# A nanobody against UPF0122 protein GX060_08955: mutants at a helical site

## The target and its site

The target is UPF0122 protein GX060_08955 from a Bacillota bacterium, a member of an uncharacterised protein family; the sequence shown may be one domain of it.

Target sequence: MEHFIRVYQLFSFYGQLLTEKQRLAVEWYFGHDLSLAEIASELGISRQAVHDLLKRAEQTLTAYEEKLGLAESYARRQEQLAKLDQLLKQLRDDEADPRWQQVFALLAELSK

The site lies mostly on helices. Phe13, Tyr14, Gln16 and Leu17 form one part, and Tyr64 to Leu68 another. Gly69 sits in a short loop, followed by a helical stretch carrying Leu70, Glu72, Ser73 and Arg77. The surface therefore mixes greasy side chains with charges of both signs.

The binder is a nanobody, numbered sequentially along the chain shown.

Starting design: EVQLVESGGGLVQAGGSLRLSCVASGITVSISFLAWYRQPPGNERDWVATIGPKGTVYADSVKGRFTVSRDNAKNTLYLQMNSLEPEDTATYYCWDLLLKIWGQGTLVTVSS

A model of the two together, with the target as the first chain:
Amino acid sequence: MEHFIRVYQLFSFYGQLLTEKQRLAVEWYFGHDLSLAEIASELGISRQAVHDLLKRAEQTLTAYEEKLGLAESYARRQEQLAKLDQLLKQLRDDEADPRWQQVFALLAELSK
Amino acid sequence: EVQLVESGGGLVQAGGSLRLSCVASGITVSISFLAWYRQPPGNERDWVATIGPKGTVYADSVKGRFTVSRDNAKNTLYLQMNSLEPEDTATYYCWDLLLKIWGQGTLVTVSS
């Protein structure tokens, strides 16, 4: 389960760096729960070739994260924004000040 | 507002070299995750290379021939293209992986 989530998370960052066949296989397998046999039928290749394609895609995504660290950087940014949001809510004493709305609007935009 | 502006495209003979530039505004190139993509005539955009703060990755089709670099003082990303082939003919785009913002592109034509 955590492995499935991790591969699909990396795919959300790096999917456009994969070949078209790799992208389709990953999306169908991890995103739509298609079996290897179903994917093989859709791509016109063997079940073993689908398995090898998915394995290579996972290895490629992992290697890109090791070299680039985009998922780690994004996760760290999200943690920092969540902590900032919590601190600002704790410090807010005057809800009438319109600058508080601007602060929380910026935080929401940055967390997207 | 974030903007990416590509330049440096043109006509070059096979075997030649060309350097593309992507000038960024609204982001800091040294801490960003930026990529080069290309779109051959009548085809989809293909990934070329991605640079982040700690490393660079390349598509297999360009390894050894293309190099990504940046000039932090000019807030500019570069793509040095050597040993160009007619198959490298495409519109080249700069892209921010996190913000998912494209530049307008610059055309490279490699004649035989």

In the starting model, binder Phe33 in CDR1 lay against target Leu68, Gly69, Leu70 and Ser73. From CDR2, Thr50 met Leu68, Lys54 met Lys67 and Leu68, and Val57 met Tyr64, Lys67 and Leu68. Leu97 and Leu98 in CDR3 both rested on Leu70. Framework residue Tyr37 hydrogen-bonded to the backbone of Gln16, and Trp47 touched Leu17 and Tyr64.

Every structure and every verdict below was computed from predicted models, not measured, so real binding remains unknown.

## Mutant F33H, K54R

This mutant changed Phe33 in CDR1 to histidine and Lys54 in CDR2 to arginine. The pair was predicted to be tolerated, with no real change, and the current lead stayed the starting design. His33 kept contact with target Leu68 and Leu70 and hydrogen-bonded to the backbone of Leu68, but lost Gly69 and Ser73. Arg54 gained a salt bridge with Glu72 and a hydrogen bond to the backbone of Glu66. A likely reading is that new polar contacts offset the lost aromatic surface, though the two mutations were not separated.

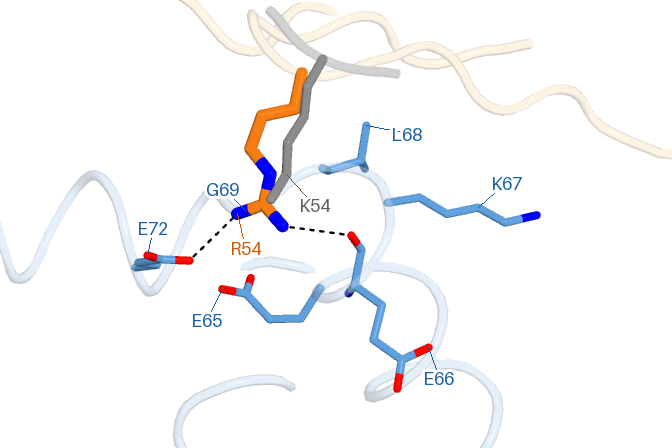
Close-up of K54R, with the old side chain in gray, the new one in orange and target residues, including Glu66, Gly69 and Glu72, in blue. Here and below, any dashes link polar atoms that lie close in one sampled model; the description keeps to bonds found in a majority of the models.

## Mutant L98E

Here Leu98 in CDR3 became glutamate. The mutation was predicted to be advantageous, and the mutant became the current lead. Leu98 had only rested on target Leu70. Glu98 kept that contact and added a salt bridge with Arg77, while binder Tyr37 lost its hydrogen bond to the backbone of Gln16. The gain probably reflects charge: a negative side chain suits a position within reach of the target's arginine.

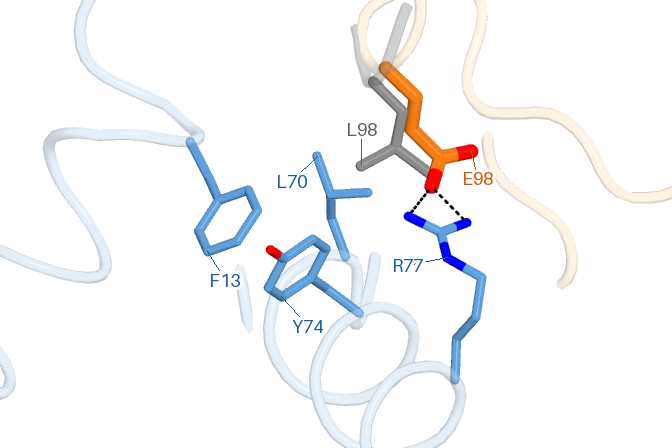
Close-up of L98E near target Leu70 and Arg77.

## Mutant T50W

Thr50 in CDR2 was replaced by tryptophan. This too was predicted to be advantageous, and the mutant took over as the current lead. Thr50 had touched only target Leu68; Trp50 reached Phe13, Tyr14, Gln16, Leu17 and Leu68. Tyr37 regained a hydrogen bond to Gln16, whereas Phe33 lost Leu68, Trp47 lost Tyr64 and Leu97 lost Leu70. The likely benefit is the large aromatic surface, which covered greasy target side chains that threonine was too small to reach.

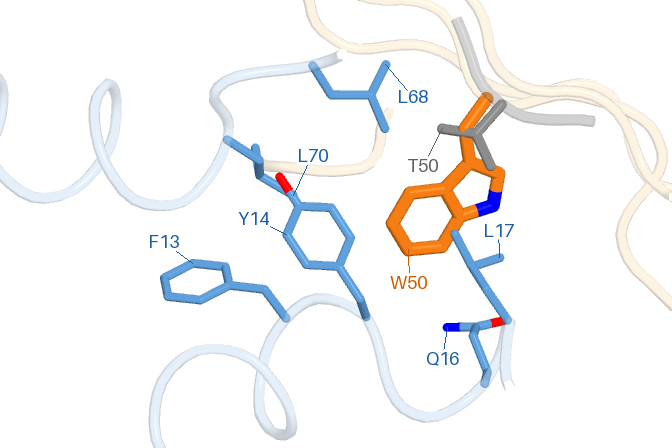
Close-up of T50W against target Phe13, Tyr14, Gln16, Leu17 and Leu68.

## Mutant T56A

Thr56, near the end of CDR2, was cut back to alanine. The mutation was predicted to be tolerated, and the current lead did not change. Both side chains made only glancing contact with target Lys67 and Leu68, so there was little to lose. Glu98 no longer rested on Leu70 in this model, with no visible effect on the verdict.

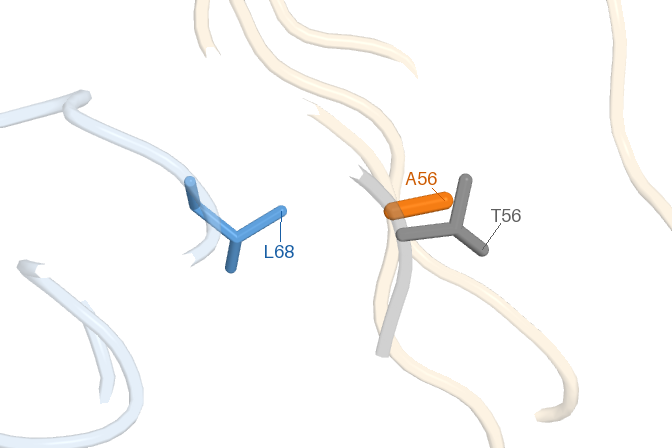
Close-up of T56A beside target Leu68.

## Mutant I31L, W50T

Two mutations came together: Ile31 in CDR1 to leucine, and Trp50 in CDR2 back to threonine. The pair was predicted to be damaging, and the current lead was kept. Neither Ile31 nor Leu31 held a lasting contact with the target. Thr50 kept Leu68 but gave up Phe13, Tyr14, Gln16 and Leu17, and Tyr37 lost its hydrogen bond to Gln16. Phe33, Trp47 and Lys54 picked up contacts, evidently without making good the loss. The missing tryptophan surface is the likelier cause, but the pairing leaves that unproven.

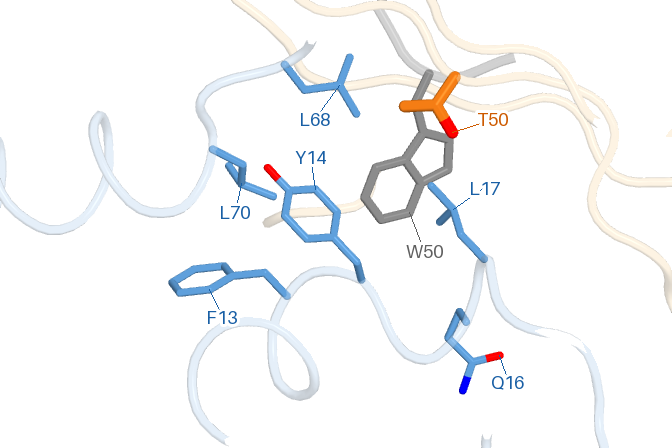
Close-up of W50T, showing target Phe13, Tyr14, Gln16, Leu17, Leu68 and Leu70.

## Mutant V57W

Val57 in CDR2 was enlarged to tryptophan. This was predicted to be severely damaging, so the current lead stood. Val57 had nestled against target Tyr64, Lys67 and Leu68. With Trp57 the model no longer gave a placement that could be trusted, so no new contacts can be read. Excess bulk is a plausible explanation: unlike position 50, this one already held a snug, small side chain.

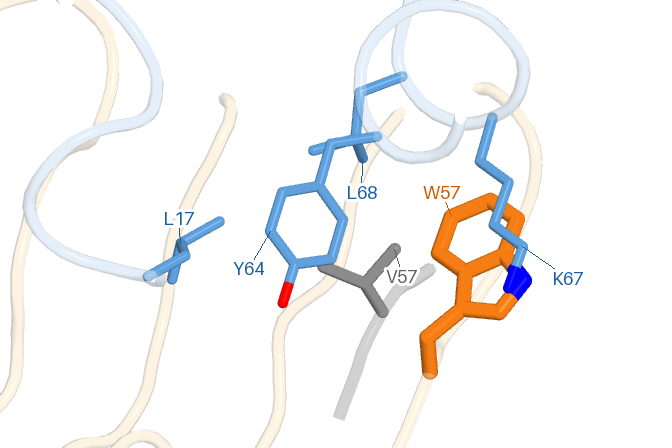
Close-up of V57W near target Leu17, Tyr64, Lys67 and Leu68.

## Mutant F33Q, G52A

Phe33 in CDR1 became glutamine and Gly52 in CDR2 became alanine. Together they were predicted to be tolerated, leaving the current lead in place. Gln33 held on to target Leu70 but lost Gly69 and Ser73. Ala52 made fuller contact with Leu68 than the glycine had. Trp50 also reached Leu70, and Lys54 touched Leu68 and hydrogen-bonded to the backbone of Glu66, while Glu98 lost Leu70. Gains and losses seem to have balanced, and the share of each mutation is unknown.

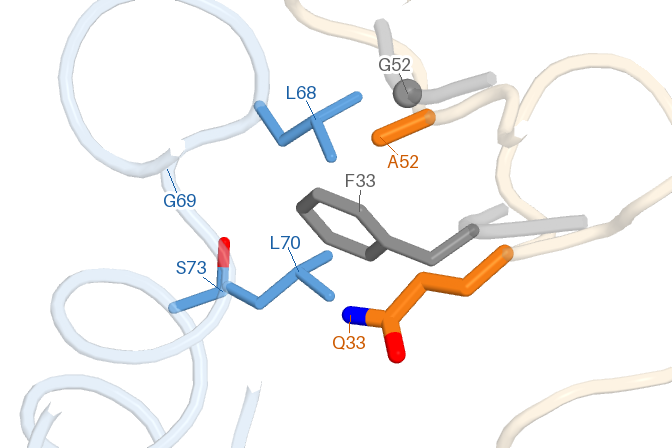
Close-up of F33Q and G52A near target Leu68, Gly69, Leu70 and Ser73.

## Mutant W50T, V57L

This mutant again returned Trp50 to threonine and also changed Val57 to leucine, both in CDR2. It was predicted to be severely damaging, and the current lead was retained. Thr50 kept only target Leu68, and the Tyr37 hydrogen bond to Gln16 disappeared. Leu57 touched the same residues as valine had: Tyr64, Lys67 and Leu68. Loss of aromatic surface at position 50 probably contributed, but the contacts do not show what leucine added to the harm.

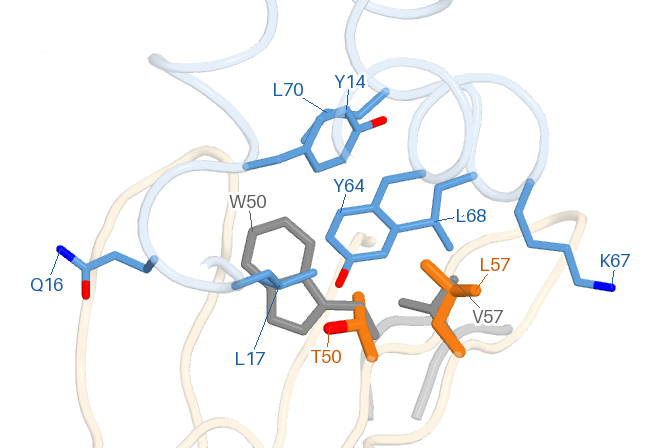
Close-up of W50T and V57L, with target Tyr14, Gln16, Leu17, Tyr64, Lys67 and Leu68 among the residues drawn.

## Mutant F33R, V57Y

Phe33 in CDR1 was changed to arginine and Val57 in CDR2 to tyrosine. The pair was predicted to be severely damaging, and the current lead remained. Phe33 had covered target Gly69, Leu70 and Ser73, and Val57 had covered Tyr64, Lys67 and Leu68. The mutant's placement was too uncertain to say what replaced those contacts. A charged side chain at 33 and a bulky one at 57 are both plausible culprits, and this mutant cannot tell them apart.

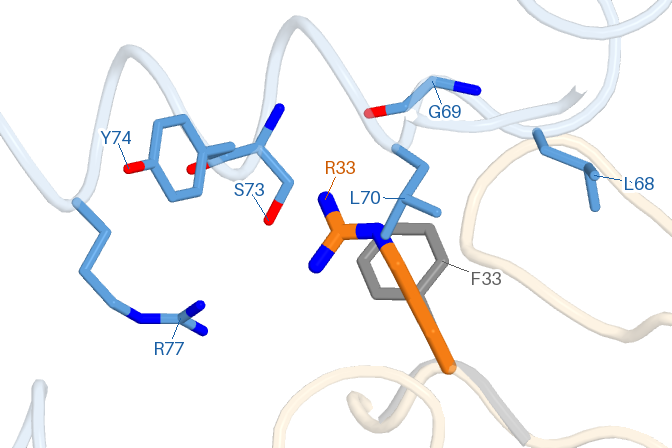
Close-up of F33R, laid onto the earlier design's pose, near target Leu68, Gly69, Leu70, Ser73 and Arg77.

## Mutant G52Y

Gly52 in CDR2 was replaced by tyrosine. The mutation was predicted to be severely damaging, and the current lead was unchanged. The glycine had just brushed target Leu68; with tyrosine, the model lost any dependable placement. Size is the likely problem, since a large ring had to fit where there had been no side chain at all.

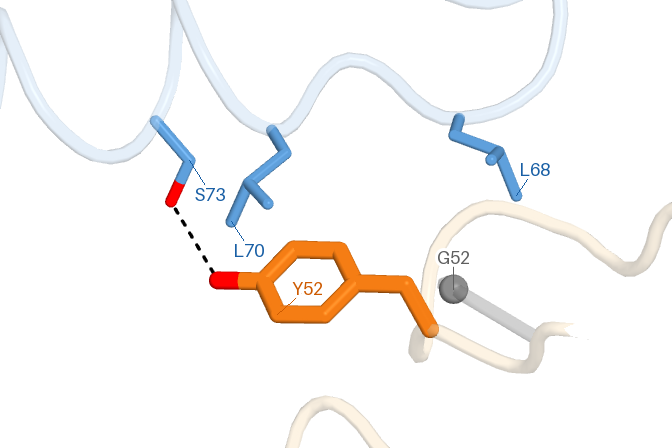
Close-up of G52Y near target Leu68, Leu70 and Ser73.

## Mutant G55F

Gly55, also in CDR2, became phenylalanine. This was predicted to be damaging, though not to the worst degree, and the current lead held. Phe55 lay against target Lys67, which Gly55 had only grazed, but Val57 lost its own contact with Lys67. Glu98 gained a hydrogen bond to Ser73. The bulky ring may simply have taken over a contact that valine already supplied.

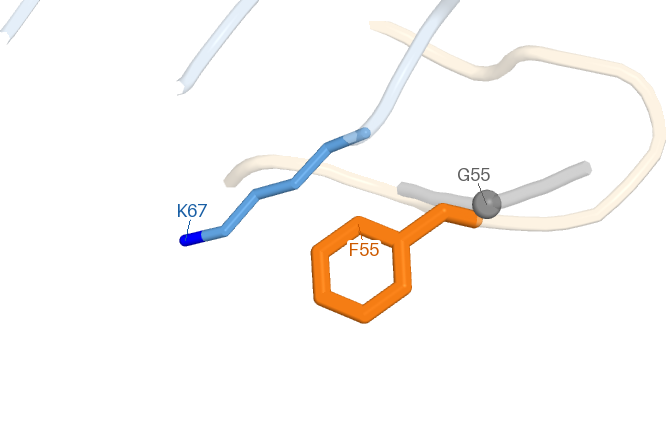
Close-up of G55F against target Lys67.

## Mutant K54R, L97I

Lys54 in CDR2 became arginine, this time with Leu97 in CDR3 changed to isoleucine. The pair was predicted to be advantageous, and the mutant became the current lead. Lys54 had made a salt bridge with target Glu72. Arg54 kept it and added hydrogen bonds to the backbone of Glu65 and Glu66, plus contact with Leu68. Residue 97 made only slight contact with Leu70 before and after. Arginine's greater capacity for hydrogen bonding is the likelier source of the gain, but L97I was never tested apart.

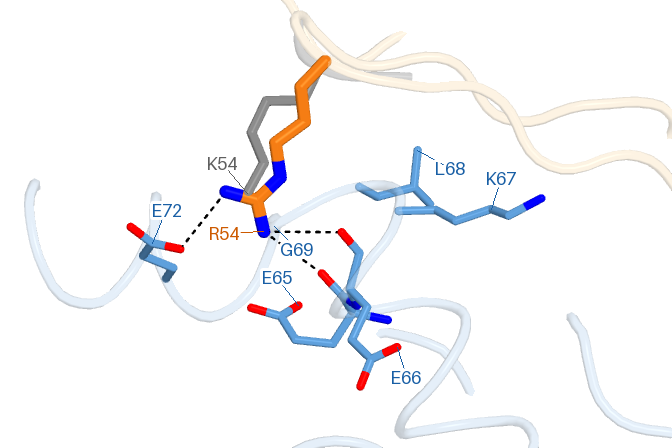
Close-up of K54R with target Glu65, Glu66, Leu68 and Glu72.

## Mutant I31T

Ile31 in CDR1 became threonine. The mutation was predicted to be tolerated, and the current lead stayed. In this lead Ile31 touched Lys112, the target's last residue; Thr31 made no lasting contact. That greasy contact with a lysine seems to have contributed little.

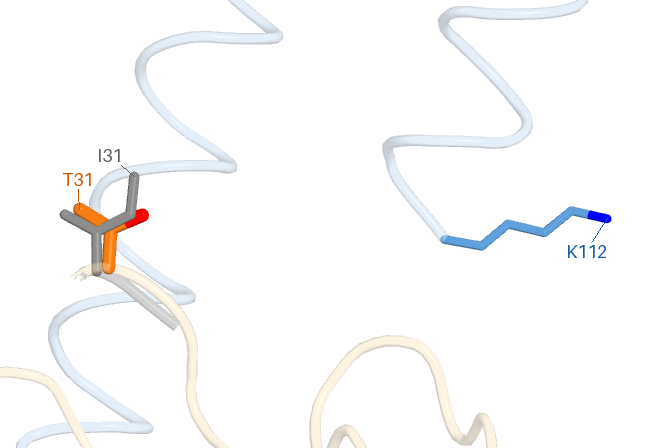
Close-up of I31T near target Lys112.

## Mutant G52N

Gly52 in CDR2 was changed to asparagine. This was predicted to be damaging, and the current lead was kept. Asn52 rested on target Leu68 and hydrogen-bonded to its backbone, more than glycine had offered. Yet Phe33 lost Gly69 and Ser73, and Arg54 lost its hydrogen bond to the backbone of Glu65 while touching Gly69. The added side chain probably disturbed its neighbours more than its own contacts repaid.

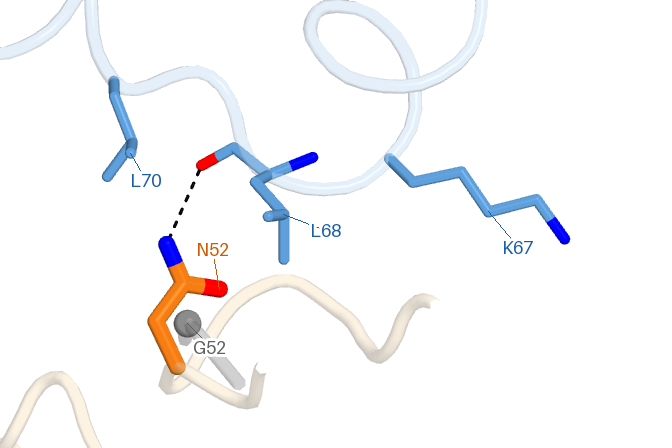
Close-up of G52N near target Lys67, Leu68 and Leu70.

## Mutant I31Y

Ile31 in CDR1 was replaced by tyrosine. The change was predicted to be tolerated, so the current lead did not move. As with threonine, contact with target Lys112 was lost and nothing lasting replaced it. A large aromatic side chain appears to be accommodated here without being useful.

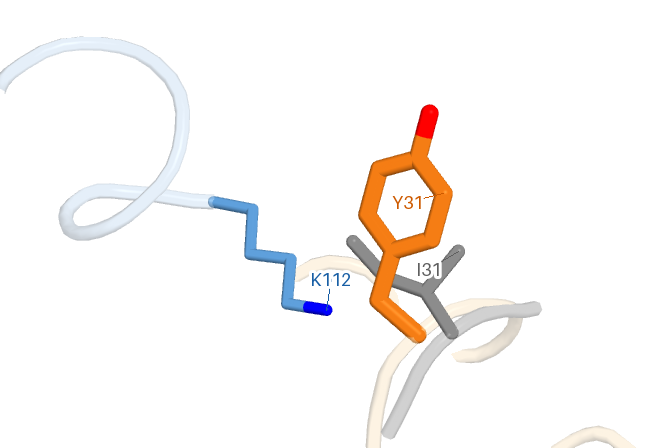
Close-up of I31Y near target Lys112.

## Mutant T56A, on the newer lead

Thr56 in CDR2 was again cut to alanine, now alongside Arg54 and Ile97. Once more the mutation was predicted to be tolerated, and the current lead stood. The faint contact with target Lys67 and Leu68 was the same before and after, which fits a side chain that carries little of the interface.

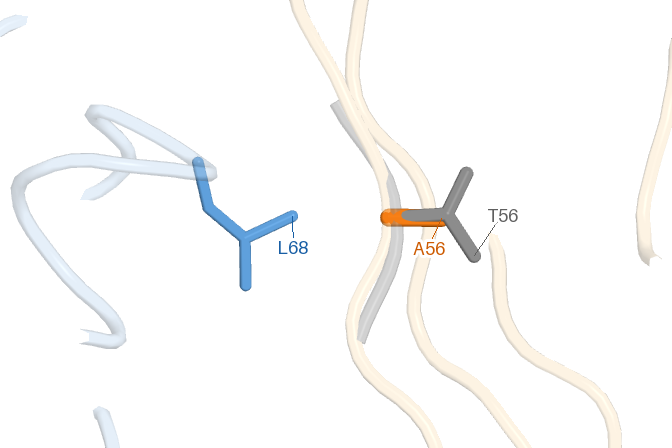
Close-up of T56A beside target Leu68 in the newer lead.

## Mutant G52K

Gly52 in CDR2 became lysine. The mutation was predicted to be severely damaging, and the current lead survived unchanged. Glycine's light touch on target Leu68 gave way to a model with no reliable placement. A long, charged side chain probably could not be accommodated at this close point.

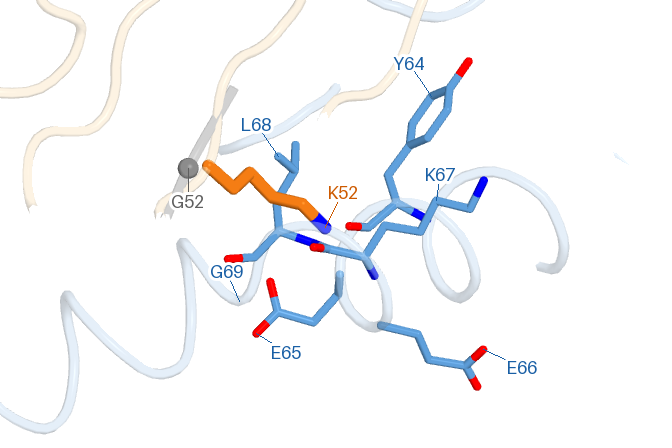
Close-up of G52K, laid onto the earlier design's pose, near target Glu65, Glu66, Lys67 and Leu68.

## The best design

The overall best was the mutant carrying T50W, K54R, L97I and L98E, predicted to be far better than the starting design.

Final design: EVQLVESGGGLVQAGGSLRLSCVASGITVSISFLAWYRQPPGNERDWVAWIGPRGTVYADSVKGRFTVSRDNAKNTLYLQMNSLEPEDTATYYCWDIELKIWGQGTLVTVSS

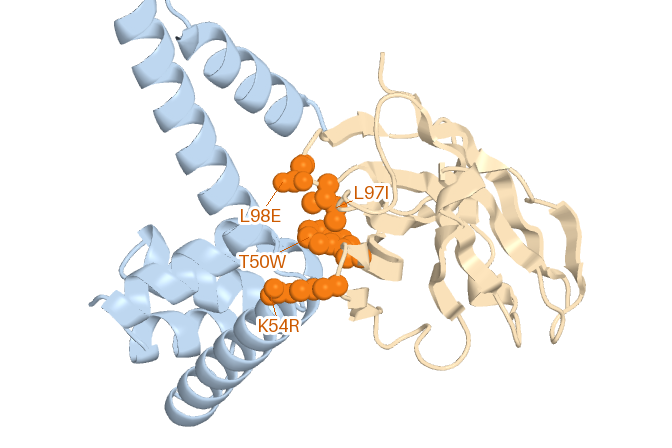
The whole final complex, with the target in pale blue, the binder in pale orange and the side chains that differ from the start as orange spheres.

## What this target wants from a binder

The predictions favored a broad aromatic side chain at position 50, where Trp50 covered target Tyr14, Gln16, Leu17 and Leu68. Both mutants that reverted it fared worse, though each carried a second mutation. They also favored a negative charge at 98, where Glu98 paired with Arg77, and this gain came from a single mutation. At 54 a positive charge suited Glu72. Arginine looked better than lysine there, but it was only tested with a partner mutation, once tolerated and once advantageous.

Position 57 favored valine against Tyr64, Lys67 and Leu68. Tryptophan alone was severely damaging, and leucine and tyrosine appeared only in damaging pairs. Position 52 favored glycine: asparagine, tyrosine and lysine all did harm, while alanine was tolerated alongside F33Q. Glycine was also preferred at 55, where its backbone hydrogen-bonded with the backbone of Lys67 and phenylalanine was damaging.

Position 33 was more forgiving. Phenylalanine served well against Gly69, Leu70 and Ser73, and histidine and glutamine were tolerated in pairs, but arginine appeared only in a severely damaging one. Positions 31 and 56 carried little, so they offer room for changes made for other reasons. The main thing to avoid is bulk in CDR2 outside position 50, because the tight contacts around Leu68 seemed to leave little space for it.